# Mutating an antibody Fv against glutaredoxin

The target was glutaredoxin from Thermodesulfobacteriota: MLNRHTLPPERVADARKESLAGEEAWKLLAGAREILVAKGKTYQVFDPRTDSKEAILAQALGRTGNLRAPTLRIGDRLLVGFSDSLYSQLVE

The starting Fv, numbered sequentially along each chain, was: VH: QVQLQQSGAELVRPGASVTLSCKASGYDLKYLAIHWVKQTPVHGLEWIGTILSLFGIIAYNQKFKGKAILTAGKSSSTAYMELRSLTSEDSAVYYCTGVVGGEDYWGQGTLVTVSA VL: DVVMTQTPLSLPVSLGDQASISCRSSQSLLGSQGNTYLHWYLQKPGQSPNLLIYKVSNRMSGVPDRFSGSGSGTDFTLKISRVEAEDLGVYFCSQDGYTPYTFGGGTKLEIK

All structures and outcomes here were computed rather than measured, and real binding may differ.

## Mutant 1

Methionine in place of heavy-chain Ile57, arginine in place of heavy-chain Gly102 and leucine in place of light-chain Asp96 gave a large predicted loss. No reliable pose emerged. Asp96 had formed salt bridges with target Arg33 and Arg77, which leucine cannot do, so the missing charge plausibly contributed.

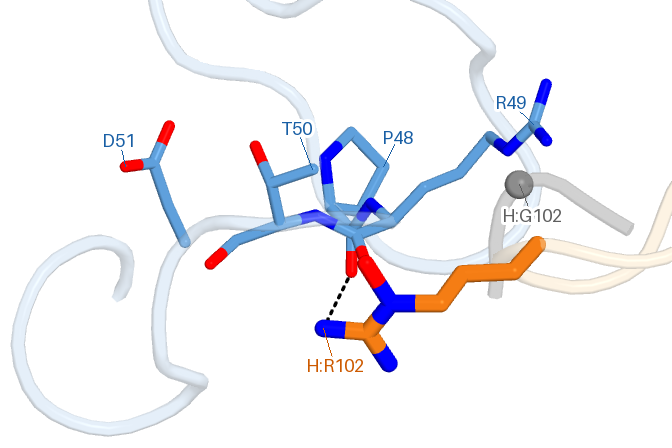
Arginine (orange) in place of heavy-chain Gly102 (gray), with target Pro48 to Asp51 (blue). In every panel, a dashed line is a polar contact in that particular model; a bond that most other predictions lack is treated as absent in the text.

## Mutant 2

Proline in place of heavy-chain Leu54 and glutamate in place of heavy-chain Gly101 were strongly disfavored by the calculation. The originals had met target Leu28 and the Ala30 backbone, respectively. The new pose was uncertain, but proline may have distorted CDR-H2, and glutamate may have put a charge against a nonpolar patch.

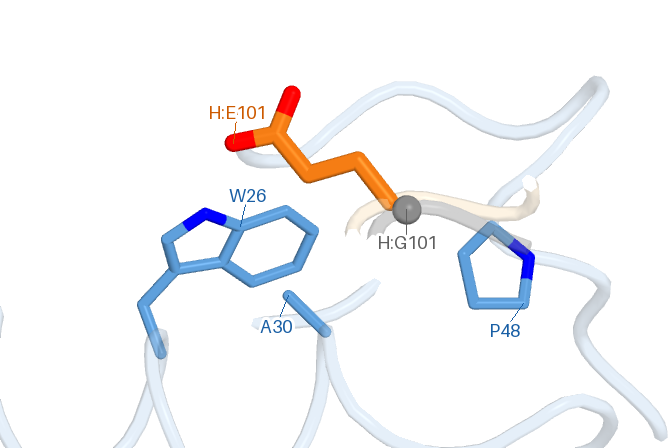
Glutamate in place of heavy-chain Gly101, with target Trp26, Ala30 and Pro48.

## Mutant 3

A light chain with isoleucine in place of Leu30, valine in place of Tyr54 and aspartate in place of Tyr98 was predicted to bind more weakly. The tyrosines had rested against target Arg49 and His5. Without a dependable model of the mutant complex, the cause remained unclear.

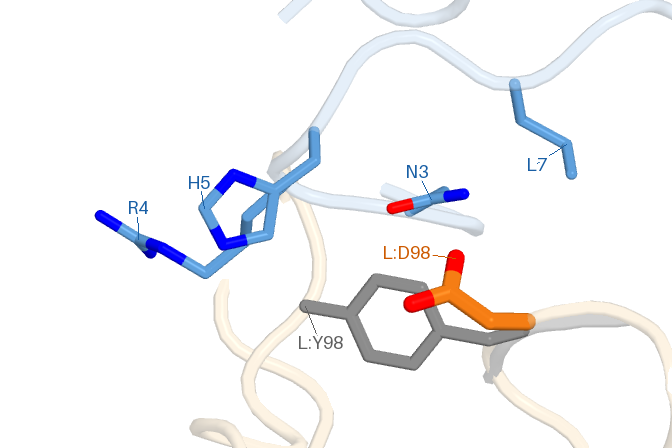
Aspartate in place of light-chain Tyr98, overlaid on the earlier pose near target His5.

## Mutant 4

Glutamine in place of heavy-chain Tyr27 and lysine in place of heavy-chain Tyr31 brought a large predicted loss. Together, these CDR-H1 tyrosines had covered target Glu24, Lys27 and Leu28 and hydrogen-bonded to that helix. The mutant could not be placed confidently; flexible polar side chains probably substituted poorly for broad rings.

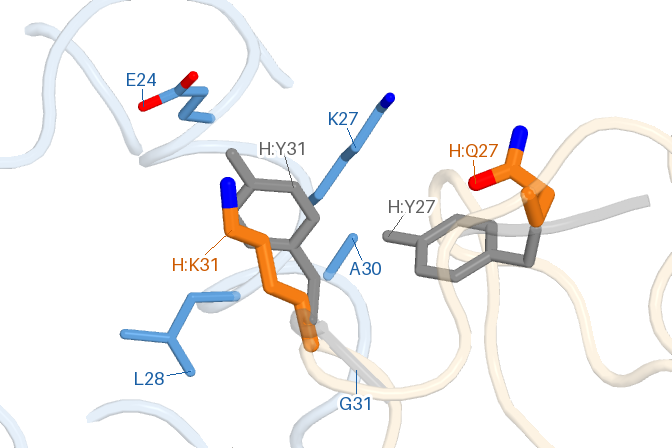
Glutamine and lysine in place of heavy-chain Tyr27 and Tyr31, with target Glu24, Lys27 and Leu28.

## Mutant 5

The calculation strongly disfavored glycine in place of heavy-chain Val99 with phenylalanine in place of heavy-chain Gly101, leaving the starting design as the baseline. Valine had packed against target Arg33. Losing that support or accommodating a rigid ring may have upset CDR-H3, though no trustworthy pose showed which.

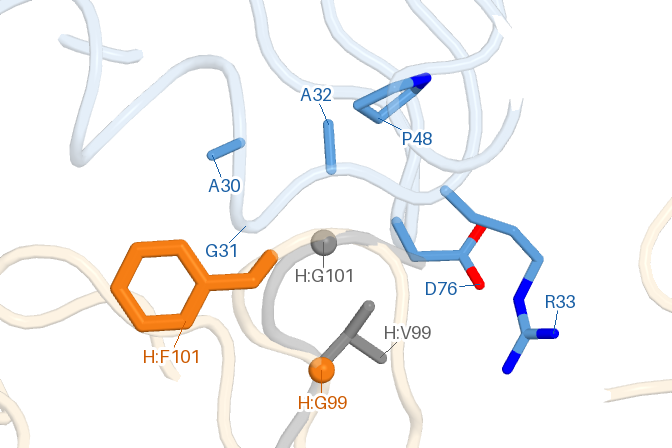
Glycine and phenylalanine in place of heavy-chain Val99 and Gly101, with target Ala30 and Arg33.

## Mutant 6

Leucine in place of heavy-chain Phe55 and asparagine in place of light-chain Gln33 produced a predicted gain and became the baseline. Leucine kept target Ala13 and Leu28 but left Glu18; asparagine still touched target Tyr43, without the hydrogen bond. New packing elsewhere may have compensated, including heavy-chain His35 and Val99 against target Asp76.

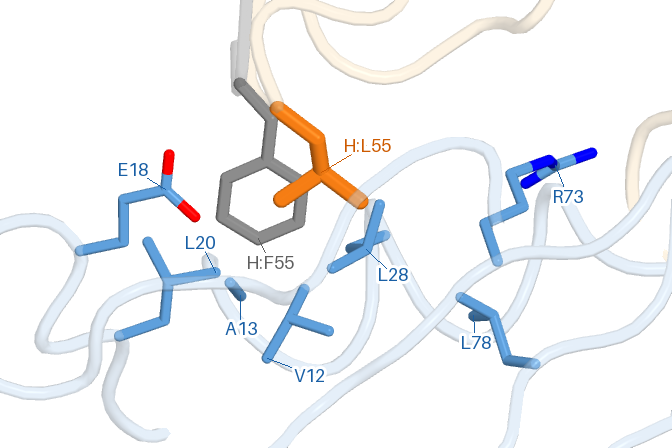
Leucine in place of heavy-chain Phe55, with target Ala13, Glu18 and Leu28.

## Mutant 7

Asparagine in place of both heavy-chain Leu52 and light-chain Thr99 left predicted binding about level, and neither was kept. Heavy-chain Asn52 added a hydrogen bond to target Arg73, while light-chain Asn99 exchanged one to the target Thr6 backbone for contact with Pro8. These changes may have cancelled out.

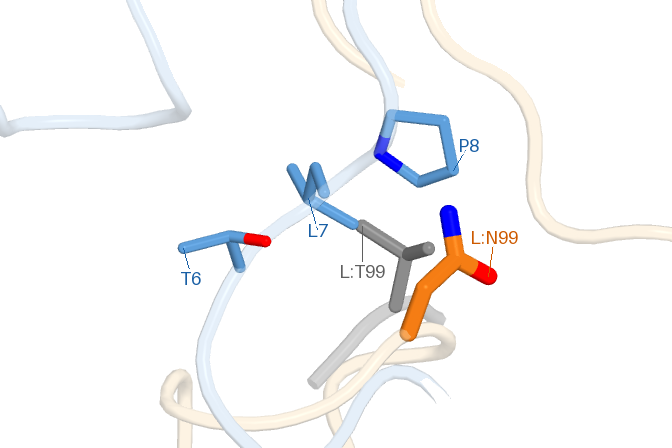
Asparagine in place of light-chain Thr99, with target Thr6, Leu7 and Pro8.

## Mutant 8

With phenylalanine back in place of heavy-chain Leu55 and alanine in place of heavy-chain Val99, the Fv was predicted to bind much more weakly. The ring missed target Leu28, and alanine gave up valine's packing against target Arg33 and Asp76. Either gap could have mattered.

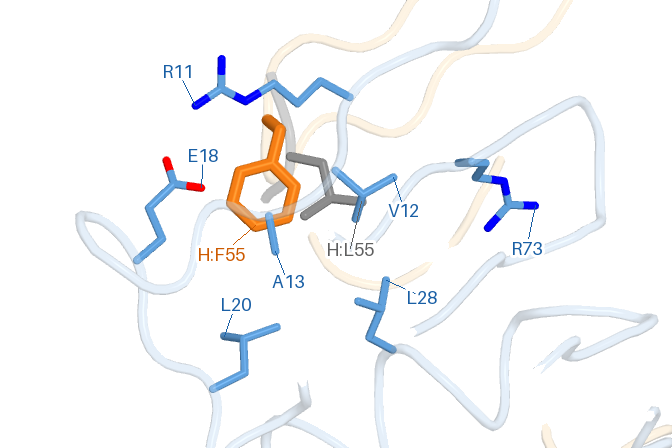
Phenylalanine in place of heavy-chain Leu55, with target Val12, Ala13 and Glu18.

## Mutant 9

Glycine in place of heavy-chain Val99 and asparagine in place of light-chain Thr99 gave a predicted loss. Packing against target Arg33 and Asp76 again fell away, as did the bond to target Thr6. Because the asparagine had appeared in a neutral mutant, removing valine seemed the likelier cause.

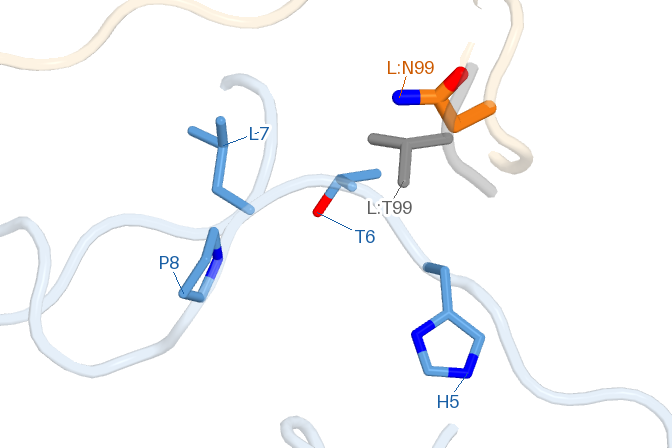
Asparagine in place of light-chain Thr99, with target His5 to Pro8.

## Mutant 10

Tryptophan in place of heavy-chain Tyr31, histidine in place of heavy-chain Val99 and leucine in place of light-chain Tyr54 were heavily disfavored by the calculation. Tryptophan retained the helix contacts, but histidine met target Gly31, Ala32 and Arg49 instead of Arg33 and Asp76. The pose shifted, and heavy-chain His35 lost its hydrogen bond to target Asp76, suggesting a poorer central fit.

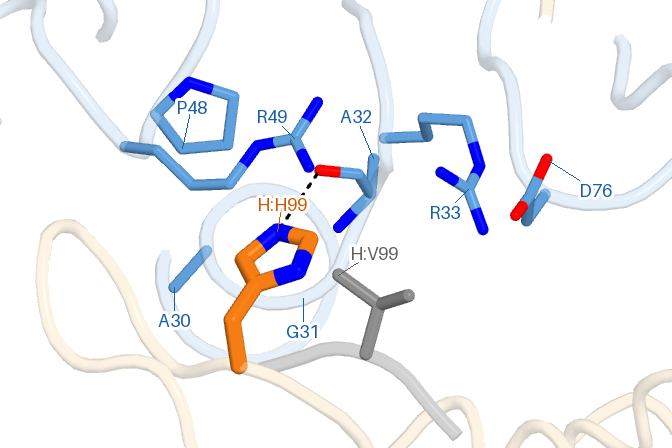
Histidine in place of heavy-chain Val99, with target Gly31, Ala32 and Arg49.

## Mutant 11

Carrying leucine in place of heavy-chain Gly101 and tryptophan in place of light-chain Tyr101, this mutant was predicted to bind more tightly and became the baseline. Leucine preserved the backbone hydrogen bond to target Ala30 and added packing against Trp26 and Ala30. Tryptophan stayed against target Gly75 without tyrosine's hydrogen bond. Burying more nonpolar surface may have outweighed the loss of salt bridges elsewhere.

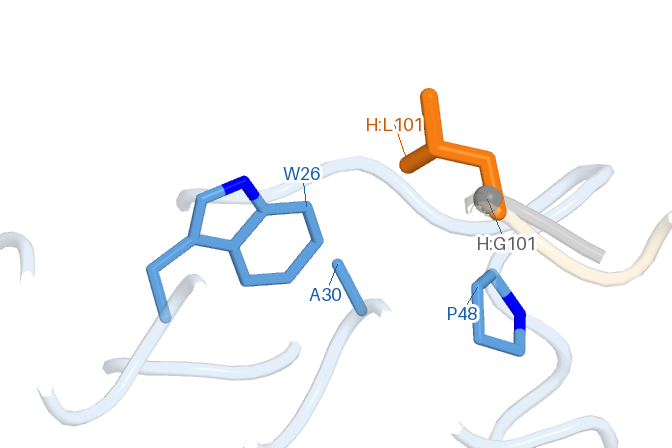
Leucine in place of heavy-chain Gly101, with target Trp26, Ala30 and Pro48.

## Mutant 12

Tryptophan in place of both heavy-chain Leu54 and Asp104 led to a predicted loss. The rings added packing against target Glu18 and Arg33, but the binder moved, and its backbone lost hydrogen bonds to target Arg33 and Arg77. The extra bulk apparently cost more than it contributed.

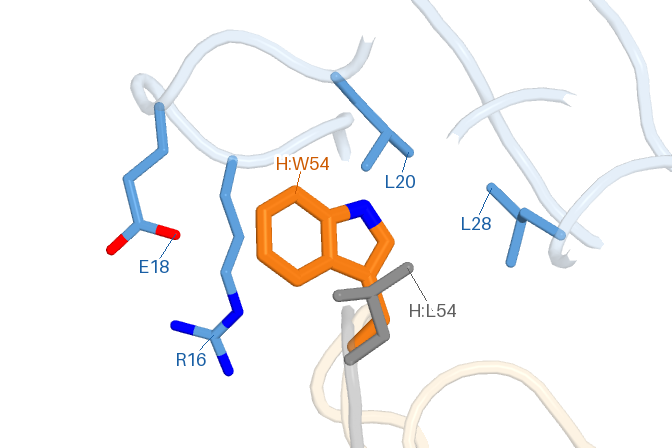
Tryptophan in place of heavy-chain Leu54, with target Glu18, Leu20 and Leu28.

## Mutant 13

Tyrosine in place of heavy-chain Leu55 and histidine in place of light-chain Ser28 made little predicted difference, so the baseline stood. Tyrosine traded packing against target Ala13 and Leu28 for hydrogen bonds to the Val12 and Glu18 backbones, perhaps an even exchange. Light-chain position 28 made no consistent contact either way.

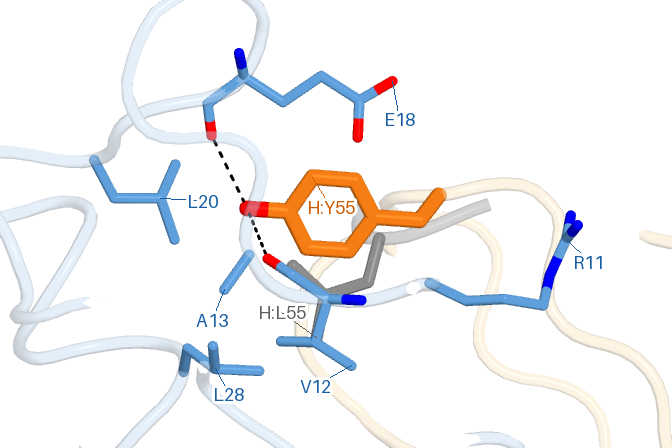
Tyrosine in place of heavy-chain Leu55, with target Val12 and Glu18.

## Mutant 14

In the light chain, phenylalanine in place of Asn33 and valine in place of both Ser61 and Gly97 were neutral in the calculation and were not retained. Phenylalanine kept target Tyr43 and reached Ser85 but forfeited a hydrogen bond to Gln89. Both valines, like their predecessors, only grazed the target.

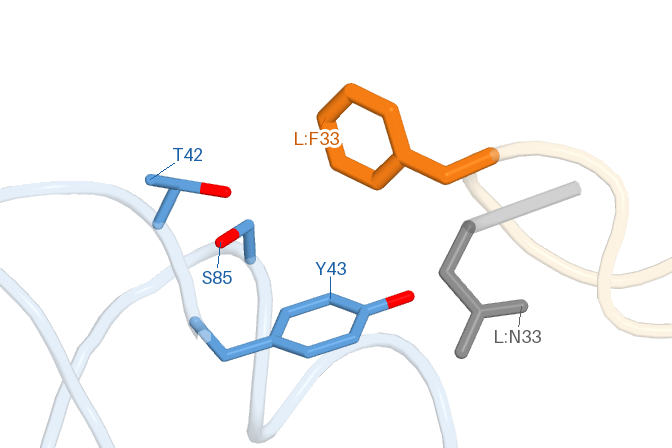
Phenylalanine in place of light-chain Asn33 near target Tyr43 and Ser85, with the old binder overlaid on the new pose.

## Mutant 15

Alanine in place of heavy-chain Leu54, with serine in place of both heavy-chain Asp104 and light-chain Tyr98, was favored by the calculation and set a new baseline. Ser104 hydrogen-bonded to target Arg33, which aspartate had scarcely reached. Alanine relinquished packing against target Leu20 and Leu28, but heavy-chain Leu52 took up Leu28. Either rearrangement may have helped; light-chain position 98 remained peripheral.

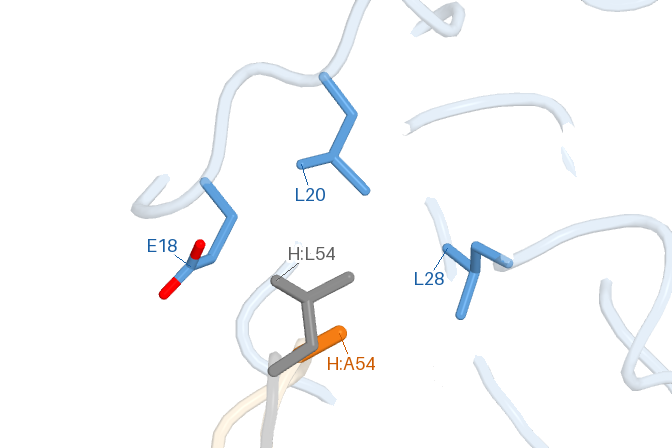
Alanine in place of heavy-chain Leu54, with target Glu18, Leu20 and Leu28.

## Mutant 16

Glutamate in place of heavy-chain Ser53 and asparagine in place of light-chain Thr99 hardly changed predicted binding and were set aside. Neither residue at heavy-chain position 53 steadily engaged the target. Asparagine lost threonine's contact with target Pro8, which therefore seemed dispensable.

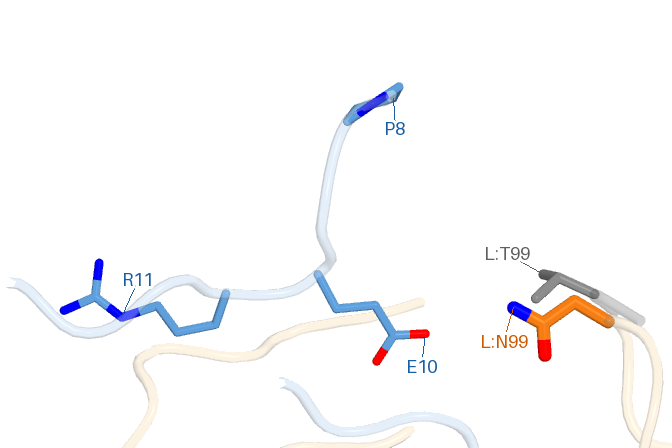
Asparagine in place of light-chain Thr99, with target Pro8, Glu10 and Arg11.

## Mutant 17

Threonine in place of heavy-chain Leu55 and arginine in place of light-chain Lys55 resulted in a predicted loss. In a shifted pose, threonine bonded to target Glu10 instead of covering Leu28 and Thr71, and the light-chain salt bridge moved from target Glu34 to Asp47. The new polar contacts probably failed to repay the lost packing.

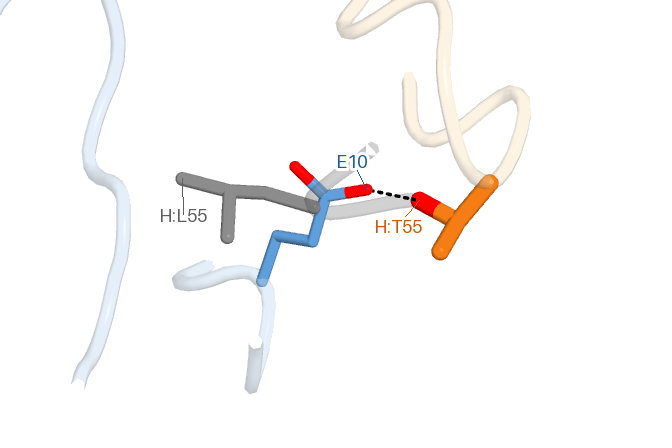
Threonine in place of heavy-chain Leu55 near target Glu10, with the old binder overlaid on the new pose.

## What the predictions favored

Mutant 15, which also carried the mutations of mutants 6 and 11, was best overall, with a confidently modelled interface and a large predicted gain over the start: VH: QVQLQQSGAELVRPGASVTLSCKASGYDLKYLAIHWVKQTPVHGLEWIGTILSALGIIAYNQKFKGKAILTAGKSSSTAYMELRSLTSEDSAVYYCTGVVLGESYWGQGTLVTVSA VL: DVVMTQTPLSLPVSLGDQASISCRSSQSLLGSNGNTYLHWYLQKPGQSPNLLIYKVSNRMSGVPDRFSGSGSGTDFTLKISRVEAEDLGVYFCSQDGSTPWTFGGGTKLEIK

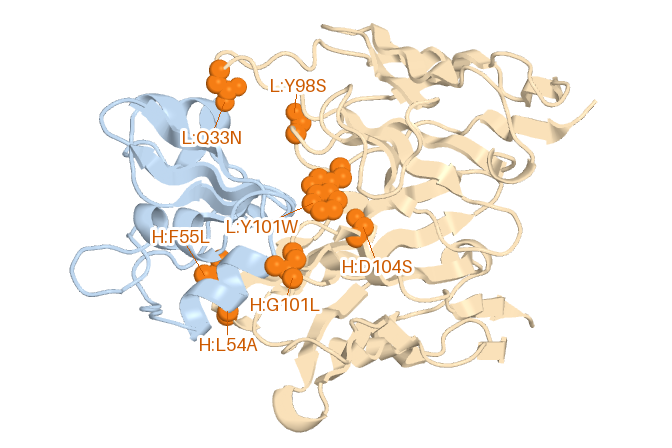
The final complex, with the target pale blue, the binder pale orange and mutated side chains as orange spheres.

Because mutations came in groups, individual preferences remained inferences. In the heavy chain, the predictions favored tyrosines at 27 and 31 along the target's Glu24–Leu28 helix, leucine at 101 against target Trp26 and Ala30, and leucine at 55 over target Leu28, although tyrosine was tolerated there. Compact Val99 fitted against target Arg33 and Asp76, supported by hydrogen bonds from heavy-chain Ser104 and His35. In the light chain, complementary charges were favored: Asp96 for target Arg77 and Lys55 for target Glu34.

The calculation disfavored combinations that removed the CDR-H1 rings or the charge of light-chain Asp96, shrank or enlarged heavy-chain Val99, or put glutamate or phenylalanine at heavy-chain 101. Small residues suited heavy-chain 54 and 104 better than tryptophans, and new contacts that came with a shifted pose brought no predicted gain.